The target was YunG from Gammaproteobacteria, with the sequence: MKPSIDDVLKALQESWSLESTEEPENWTPSNPSRGQCGISSLIINDYFGGKLVLWKVFLRGEQVGFHYSNELPGGTPFDSTGDQFWESEELKEPSPFERPDKPPKNGAERYLNLSNLVRSKLENYRAEVKVST

The starting nanobody, numbered sequentially like the target, was: EVQLVESGGGVVQPGGSLRLSCAASGFTSSFGKMYWYRQAAGIERELIASITGIGYANYADSVKGRFTISRDNSENTMYLQMNSLRAEDTGLYYCVKYLGLFSYSPNNPYVWGQGTLVTVSS

Predicted starting complex, target first:
């Protein structure tokens, strides 16, 4: 069962919430990817494989954090949450790495909950296609 | 090749209306966040509206209540309905879309269109 990248991105966007974000104080419905990059990159990796990509986040020239995105099989970069950043924030120095074998220590519950929502959305999309045609 | 093409700009009297369109082609995903920016002469570009892949909109205070952003993902098109236009709305209006994919090309995961000119004058 292999959903398209577009299906998974849609499912992520429909599932992101205050409960899935690492930054509830900065999260809004109009910026729903805010604080979601770690667990979203794991979910993209669950469906498509490839590598994770670590970035440094800069604010006014100073590093203030990290960001995660994906490198799909074949080397194609993909970032489901890169639109979360304010104009003053800048991403630099992408570094691909293999997904660790260990589950995430922090955010494991958020990852599992989001993953279940995404799976449920994807199953519903398939049912809708069968009914509409 | 990814591309954004704006249309619908023109000359209109104060109080009038225009509807801008932005056609996207070559993008891997239809659900990338999209934006309208404008630039008047001698001023930095201003973000005036944004819309998520699933339709949540946000507006700058200067246009809130007068402008409505929308999108049709099946047609890969975004729109800006501009009502109650004022002289200060004059400028070059740009469509912008988050790529969703990036090469390791430096520095900008956003694609910009060439802009469409809006002139509000009597």

Nothing here rests on measurement; all structures and effects on binding were predicted.

The first step combined S30G in the binder's CDR1 with Y98N in CDR3, and the starting design was predicted to remain the better binder. It therefore stayed as the template, the best design so far and the basis for further edits. The edits removed a small hydroxyl side chain and replaced an aromatic ring with a short amide, but neither design could be placed reliably on the target, so no contact explained the result.

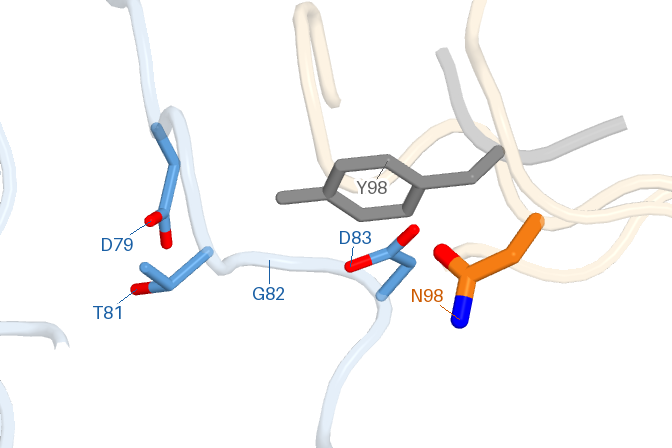
Y98N is shown with target D79, T81, G82 and D83, with the old side chain gray, the new one orange and target residues blue, as in all close-ups. Throughout, dashed lines are the polar contacts of just the one model drawn; some don't hold up in repeat predictions, and the text doesn't count them.

With S29H and S30L in CDR1, modelled binding dropped, and the template was kept. Two small serines gave way to an imidazole and a branched hydrocarbon. The loop may have tolerated the bulk poorly, although the binding geometry was too uncertain to show this.

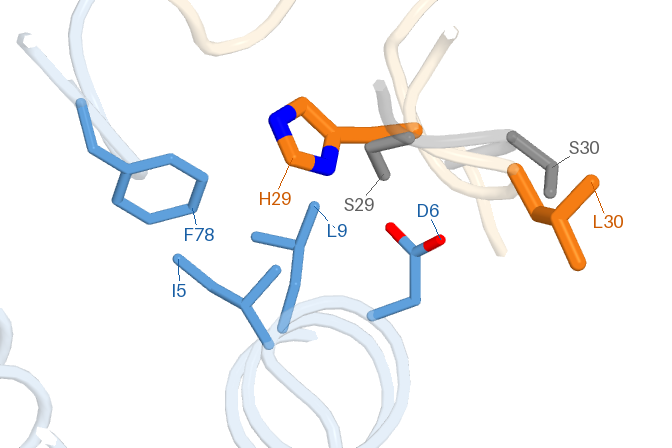
S29H and S30L are shown with target I5, D6, L9 and F78.

In the Y98K variant, predicted recognition of the target was poorer, and the edit was discarded. Again there was no dependable pose. Because this CDR3 edit stood alone, it suggested that a flexible, positively charged chain was a poor substitute for tyrosine.

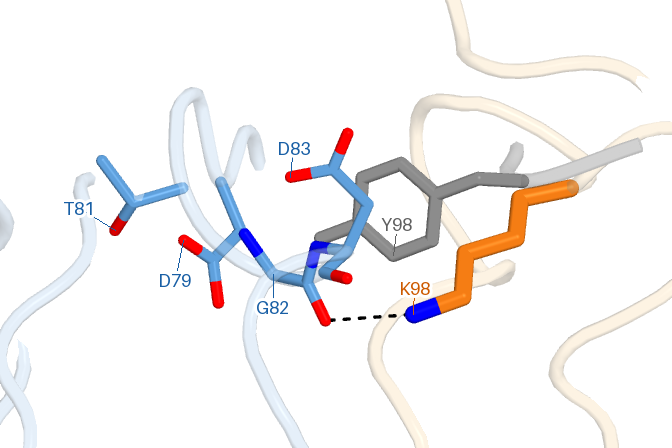
Y98K is shown with target D79, T81, G82 and D83.

Making T52Y in CDR2 left the template as the better predicted binder. A large phenol replaced a compact threonine, possibly crowding its surroundings, but neither structure was certain enough to assign contacts.

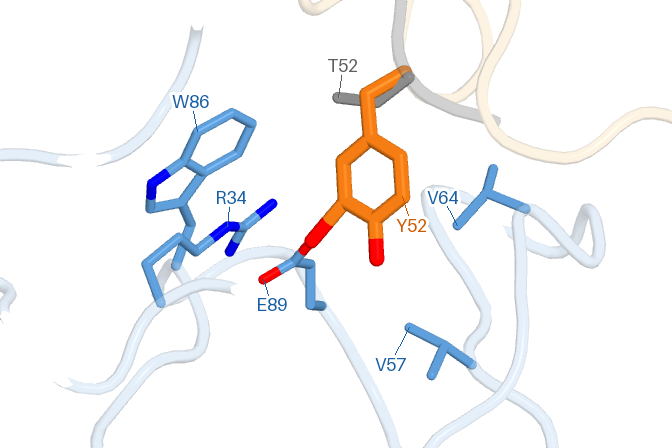
T52Y is shown with target R34, V57, V64, W86 and E89, with the old binder superimposed on the new pose.

The next step paired F31Y in CDR1 with L101F in CDR3, and modelled binding rose sharply. A well-defined complex appeared where there had been none. Y31 lay against the target's helical residues D6, L9 and K10, and its backbone hydrogen-bonded to Q13. F101 rested on target L9, F78 and S80 and shared a main-chain hydrogen bond with D79. The added hydroxyl plausibly suited a partly charged helix surface, and the new ring a hydrophobic patch, but their contributions could not be separated. Both edits entered the template.

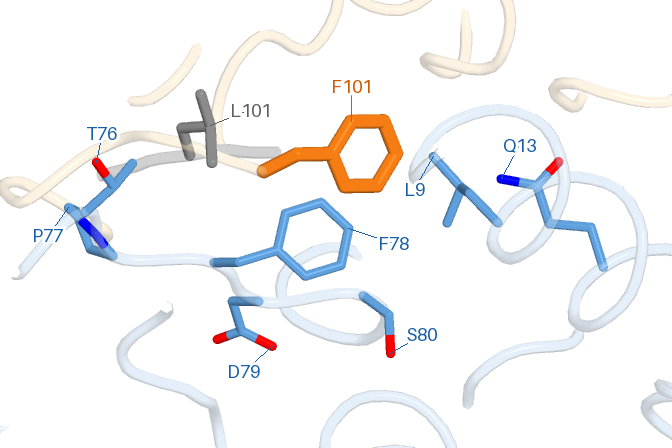
L101F is shown with target L9, Q13, T76, P77, F78, D79 and S80.

In the variant carrying Y98K and G100Y, both in CDR3, predicted recognition was far poorer. In the template, Y98 lay on the target loop at G82 and D83 and hydrogen-bonded to the D83 backbone, while G100 only grazed D79. The variant had no reliable pose and was set aside. Removing the ring at 98, crowding position 100, or both could have been responsible.

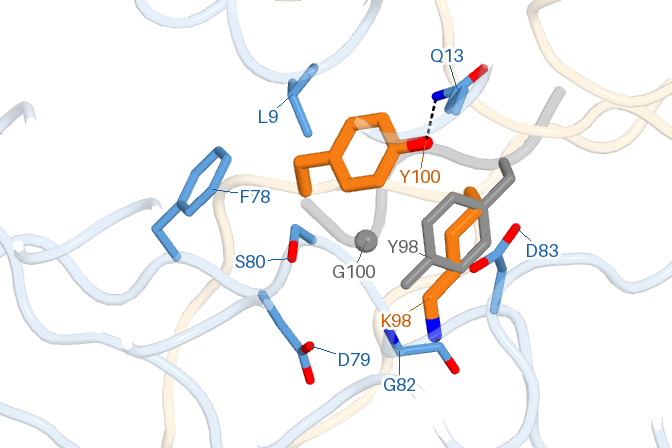
G100Y and Y98K are shown with target L9, Q13, F78, D79, S80, G82 and D83.

Once G100P was made, the template was predicted to be far outperformed. Where glycine had hardly met the target, proline contacted F78 and formed a main-chain hydrogen bond with D79. Binder Y98 exchanged its bond to the D83 backbone for bonds to those of D79 and G82, and the binder's G53 backbone gained one to Q13. Binder Y56 lost contact with target S30, and F101 with target L9. Proline probably stiffened CDR3 in a useful shape while adding a small nonpolar surface. This variant became the template.

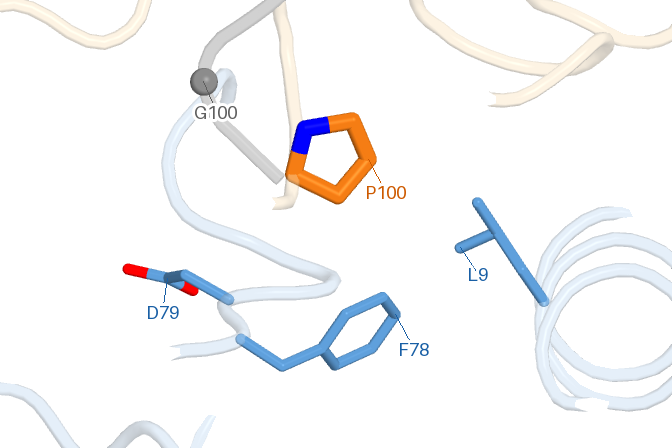
G100P is shown with target L9, F78 and D79.

With T52N and I54N in CDR2, modelled binding fell steeply, and neither edit was kept. T52 had sat against target S30 and P32, and I54 against Q13 and E14. The asparagines instead hydrogen-bonded to the backbones of P29 and Q13, respectively. Binder Y56 regained target S30, but Y31 lost D6 and L9, and G53 its bond to Q13. The new polar bonds apparently could not replace the close fit of the branched side chains.

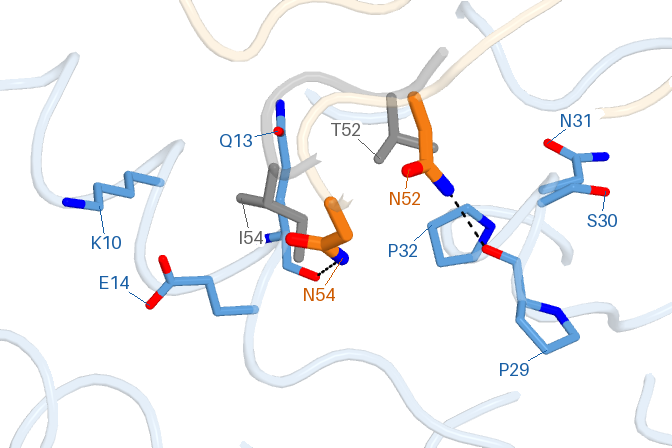
T52N and I54N are shown with target K10, Q13, E14, P29, S30, N31 and P32.

In the S29A and Y31L variant, predicted recognition was much poorer, so the template stood. Alanine lacked the hydroxyl through which S29 had bonded to target D6. Leucine kept the contact with K10 and the backbone bond to Q13 but no longer covered D6 or L9. Backbone bonds from binder S30 to D6 and from G53 to Q13 also disappeared. Either edit may have loosened CDR1 from the helix.

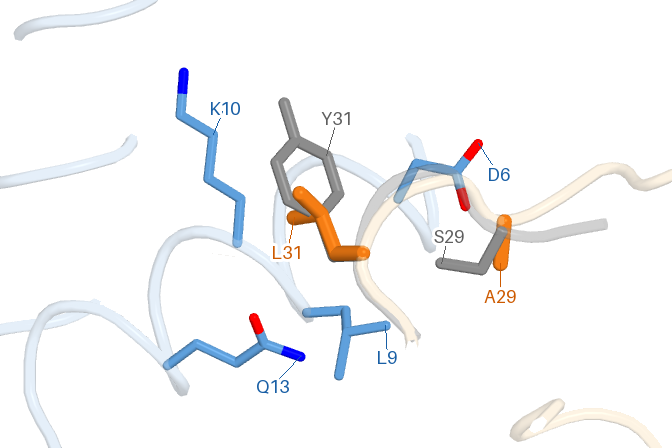
Y31L and S29A are shown with target D6, L9, K10 and Q13.

Introducing S30Y and Y98R left the template as by far the better predicted binder. Binder S30 had bonded through its backbone to target D6, while Y98 engaged D79, G82 and D83; the variant could not be positioned with confidence. Arginine might seem suited to an acidic loop, but tyrosine's hydrogen bonds went to the target backbone, so geometry may have mattered more than charge. Bulk at position 30 could also have contributed.

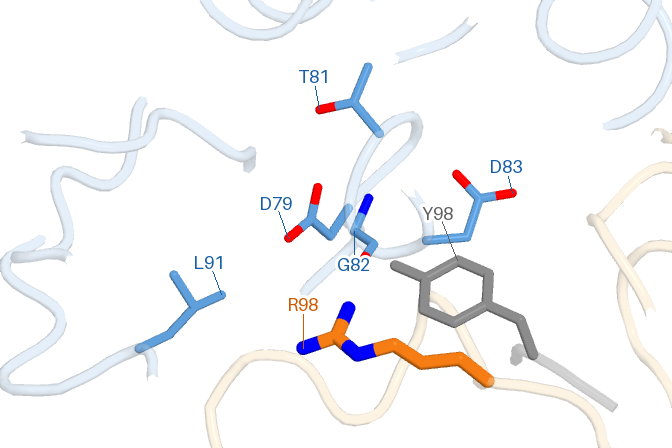
Y98R is shown with target D79, T81, G82, D83 and L91.

When A57T in CDR2 was tried with F101L in CDR3, modelled binding held about steady, and the template was unchanged. Residue 57 only brushed target S30 in either form. L101 kept phenylalanine's contacts with target T76 and F78 but lost I5. A smaller hydrophobic residue thus seemed sufficient, at least with P100 present.

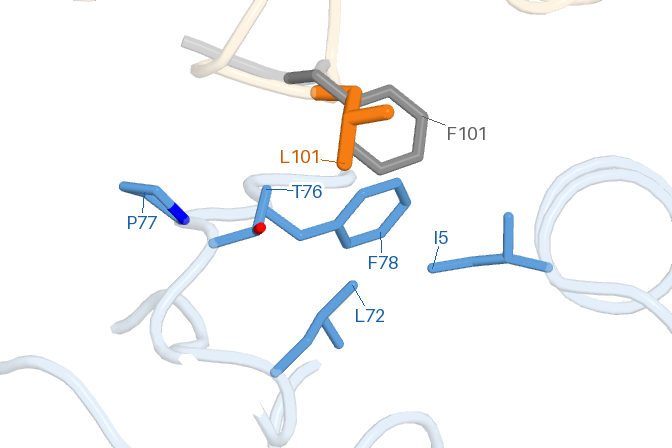
F101L is shown with target I5, L72, T76, P77 and F78.

In the variant with Y31F and Y35A in CDR1, predicted recognition was far poorer, and both edits were dropped. F31 retained tyrosine's contacts with the helix. Y35 had scarcely reached target D83, whereas A35 met target W86, as did binder K33, Y37 and V96, and G53 lost its bond to Q13. Removing the large side chain at 35 may have shifted the interface, though a role for the Y31 hydroxyl could not be excluded.

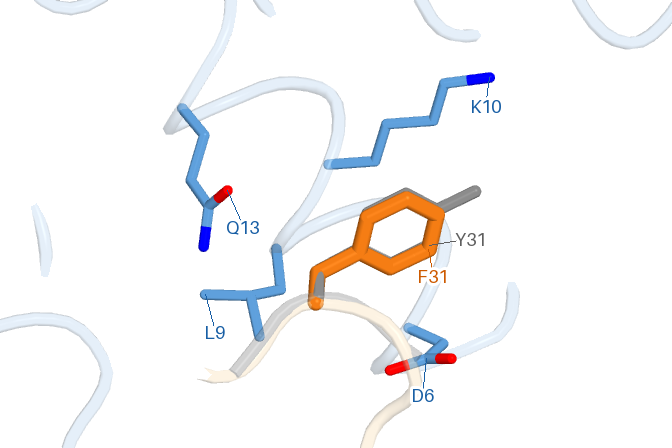
Y31F is shown with target D6, L9, K10 and Q13.

After I54D in CDR2, the template remained much the better predicted binder. Isoleucine had fitted against target Q13 and E14, which aspartate hardly reached. Binder S30 also lost its backbone bond to D6, and Y31 its contacts with D6 and L9. A carboxylate near E14 probably added repulsion while removing nonpolar surface, and the disturbance appeared to spread to CDR1.

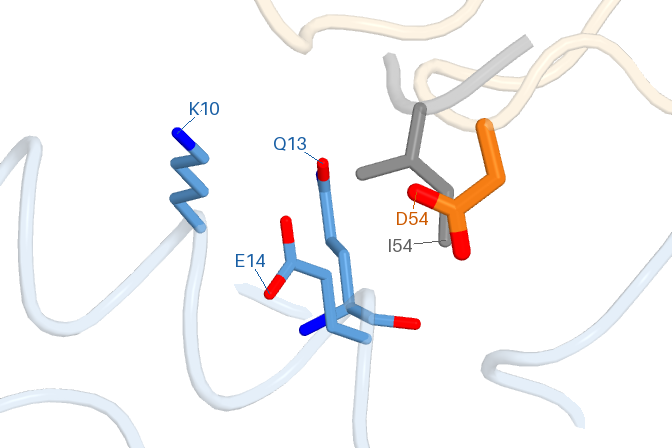
I54D is shown with target K10, Q13 and E14.

With F102W in CDR3, modelled binding stayed about level, and the edit was not adopted. Phenylalanine had nestled against target W55, P77 and D79, whereas the larger indole merely skimmed P77. The contacts did not explain why this loss cost so little.

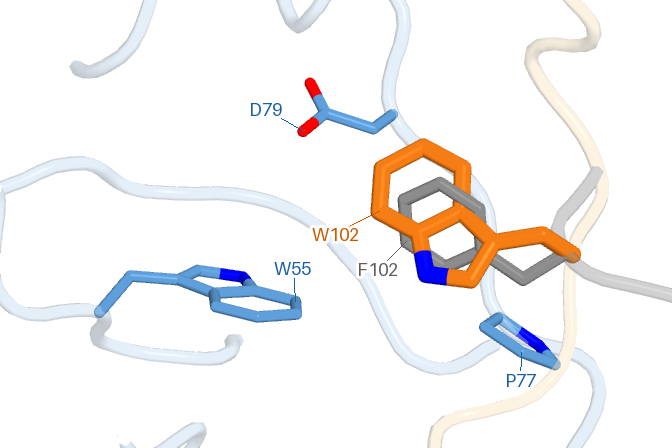
F102W is shown with target W55, P77 and D79.

In the variant combining Y56I in CDR2 with P109R in CDR3, predicted recognition was better, and it became the template. I56 contacted target S30 as well as P29, which tyrosine had already reached. P109 had made no lasting contact, but R109 lay against target W55 and D79 and formed a salt bridge with the latter. Arginine's long, cationic side chain plausibly suited this pairing of an aromatic ring and an acid. Binder P100 also gained target L9, while F102 gained F78 and a main-chain bond with P77.

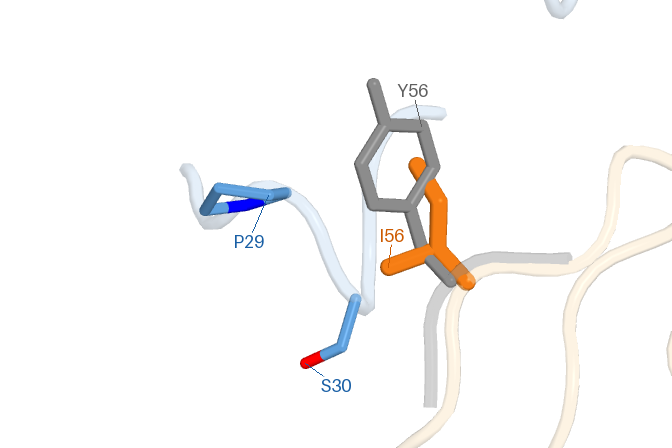
Y56I is shown with target P29 and S30.

When I56G was made, the template was predicted to be roughly matched, and it was retained. Glycine gave up the contacts with target P29 and S30, and binder T52 also lost target S30. These contacts therefore seemed dispensable, which pointed indirectly to R109 as the main source of the preceding gain.

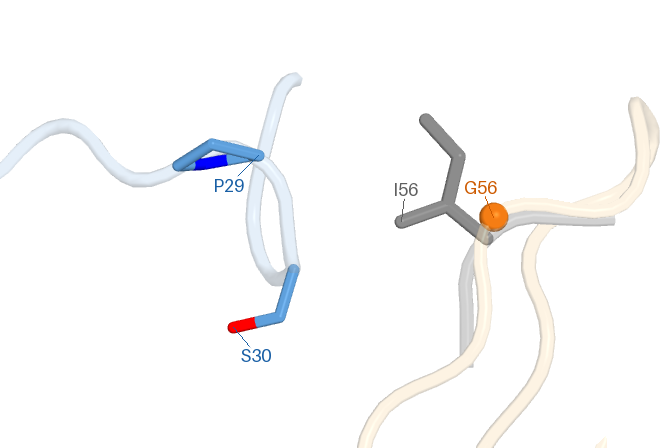
I56G is shown with target P29 and S30.

With K33V in CDR1 and Y98L in CDR3, modelled binding dropped sharply, and the template was kept. V33 still touched target D83, and L98 both G82 and D83. Neither side chain could hydrogen-bond, however, so the links from K33 to the target's S30 backbone and from Y98 to the D79 and G82 backbones vanished. Binder Y37, T52 and I56 also lost their interactions with target E87, S30 and P29, respectively. Nonpolar contact alone seemed inadequate at one or both positions.

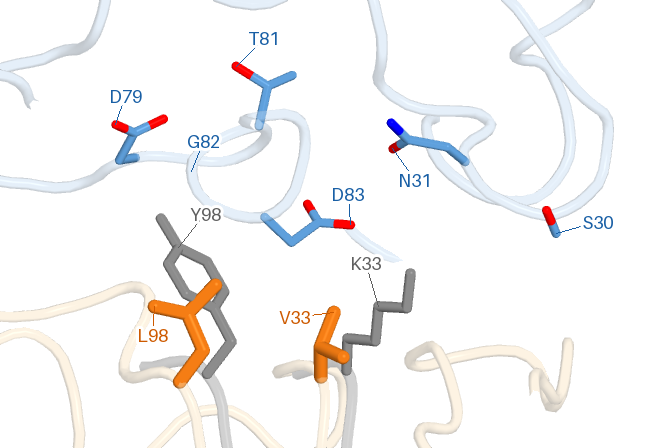
Y98L and K33V are shown with target S30, N31, D79, T81, G82 and D83.

In the Y31D and F102W variant, predicted recognition was far poorer, and the edits were rejected. D31 kept the backbone bond to target Q13 but lost the ring's contacts with D6, L9 and K10. W102 retained target W55, P77 and D79 but lost F78 and the main-chain bond to P77. Binder S30, G53 and I54 lost their backbone bonds to the helix, although Y37 gained contact with target E87. Since F102W alone had been tolerated in an earlier template, the likelier cause was a short, acidic residue near target D6.

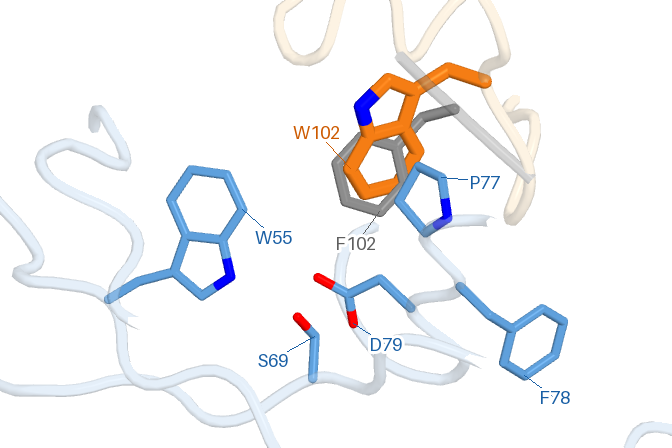
F102W is shown with target W55, S69, P77, F78 and D79.

The best design overall carried F31Y, Y56I, G100P, L101F and P109R, and was predicted to bind far better than the start, with a confidently modelled interface. Its sequence was: EVQLVESGGGVVQPGGSLRLSCAASGFTSSYGKMYWYRQAAGIERELIASITGIGIANYADSVKGRFTISRDNSENTMYLQMNSLRAEDTGLYYCVKYLPFFSYSPNNRYVWGQGTLVTVSS

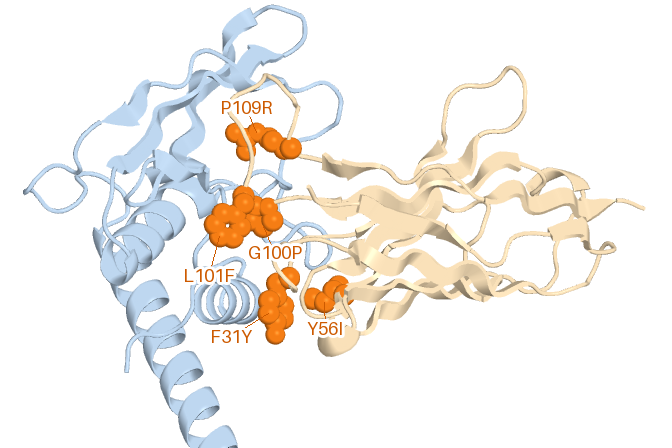
The final complex is shown with the target pale blue, the binder pale orange and the side chains that differ from the start as orange spheres.

The predictions favored a binder that engaged both the target helix from I5 to E14 and the strand and loop from T76 to D83. At the helix, they favored tyrosine at binder position 31, small serines at 29 and 30, and a branched hydrophobic residue at 54, with a compact threonine at 52 against the neighboring target loop. Along the strand and loop, they favored proline at 100, a hydrophobic residue at 101 and an aromatic one at 102, probably helped by arginine at 109 beside target W55 and D79. Binder K33 and Y98 supplied hydrogen bonds to the target backbone. Binder Y37 and Y104 bonded to target E87 and E71, respectively, but were never varied, while positions 56 and 57 appeared permissive.

The predictions disfavored acidic residues facing the helix, clearly at 54 and probably at 31, and every variant that replaced Y98. Tyrosine at 100, alanine at 35, valine at 33 and asparagines at 52 and 54 also warranted caution, although each was tested only as part of a pair.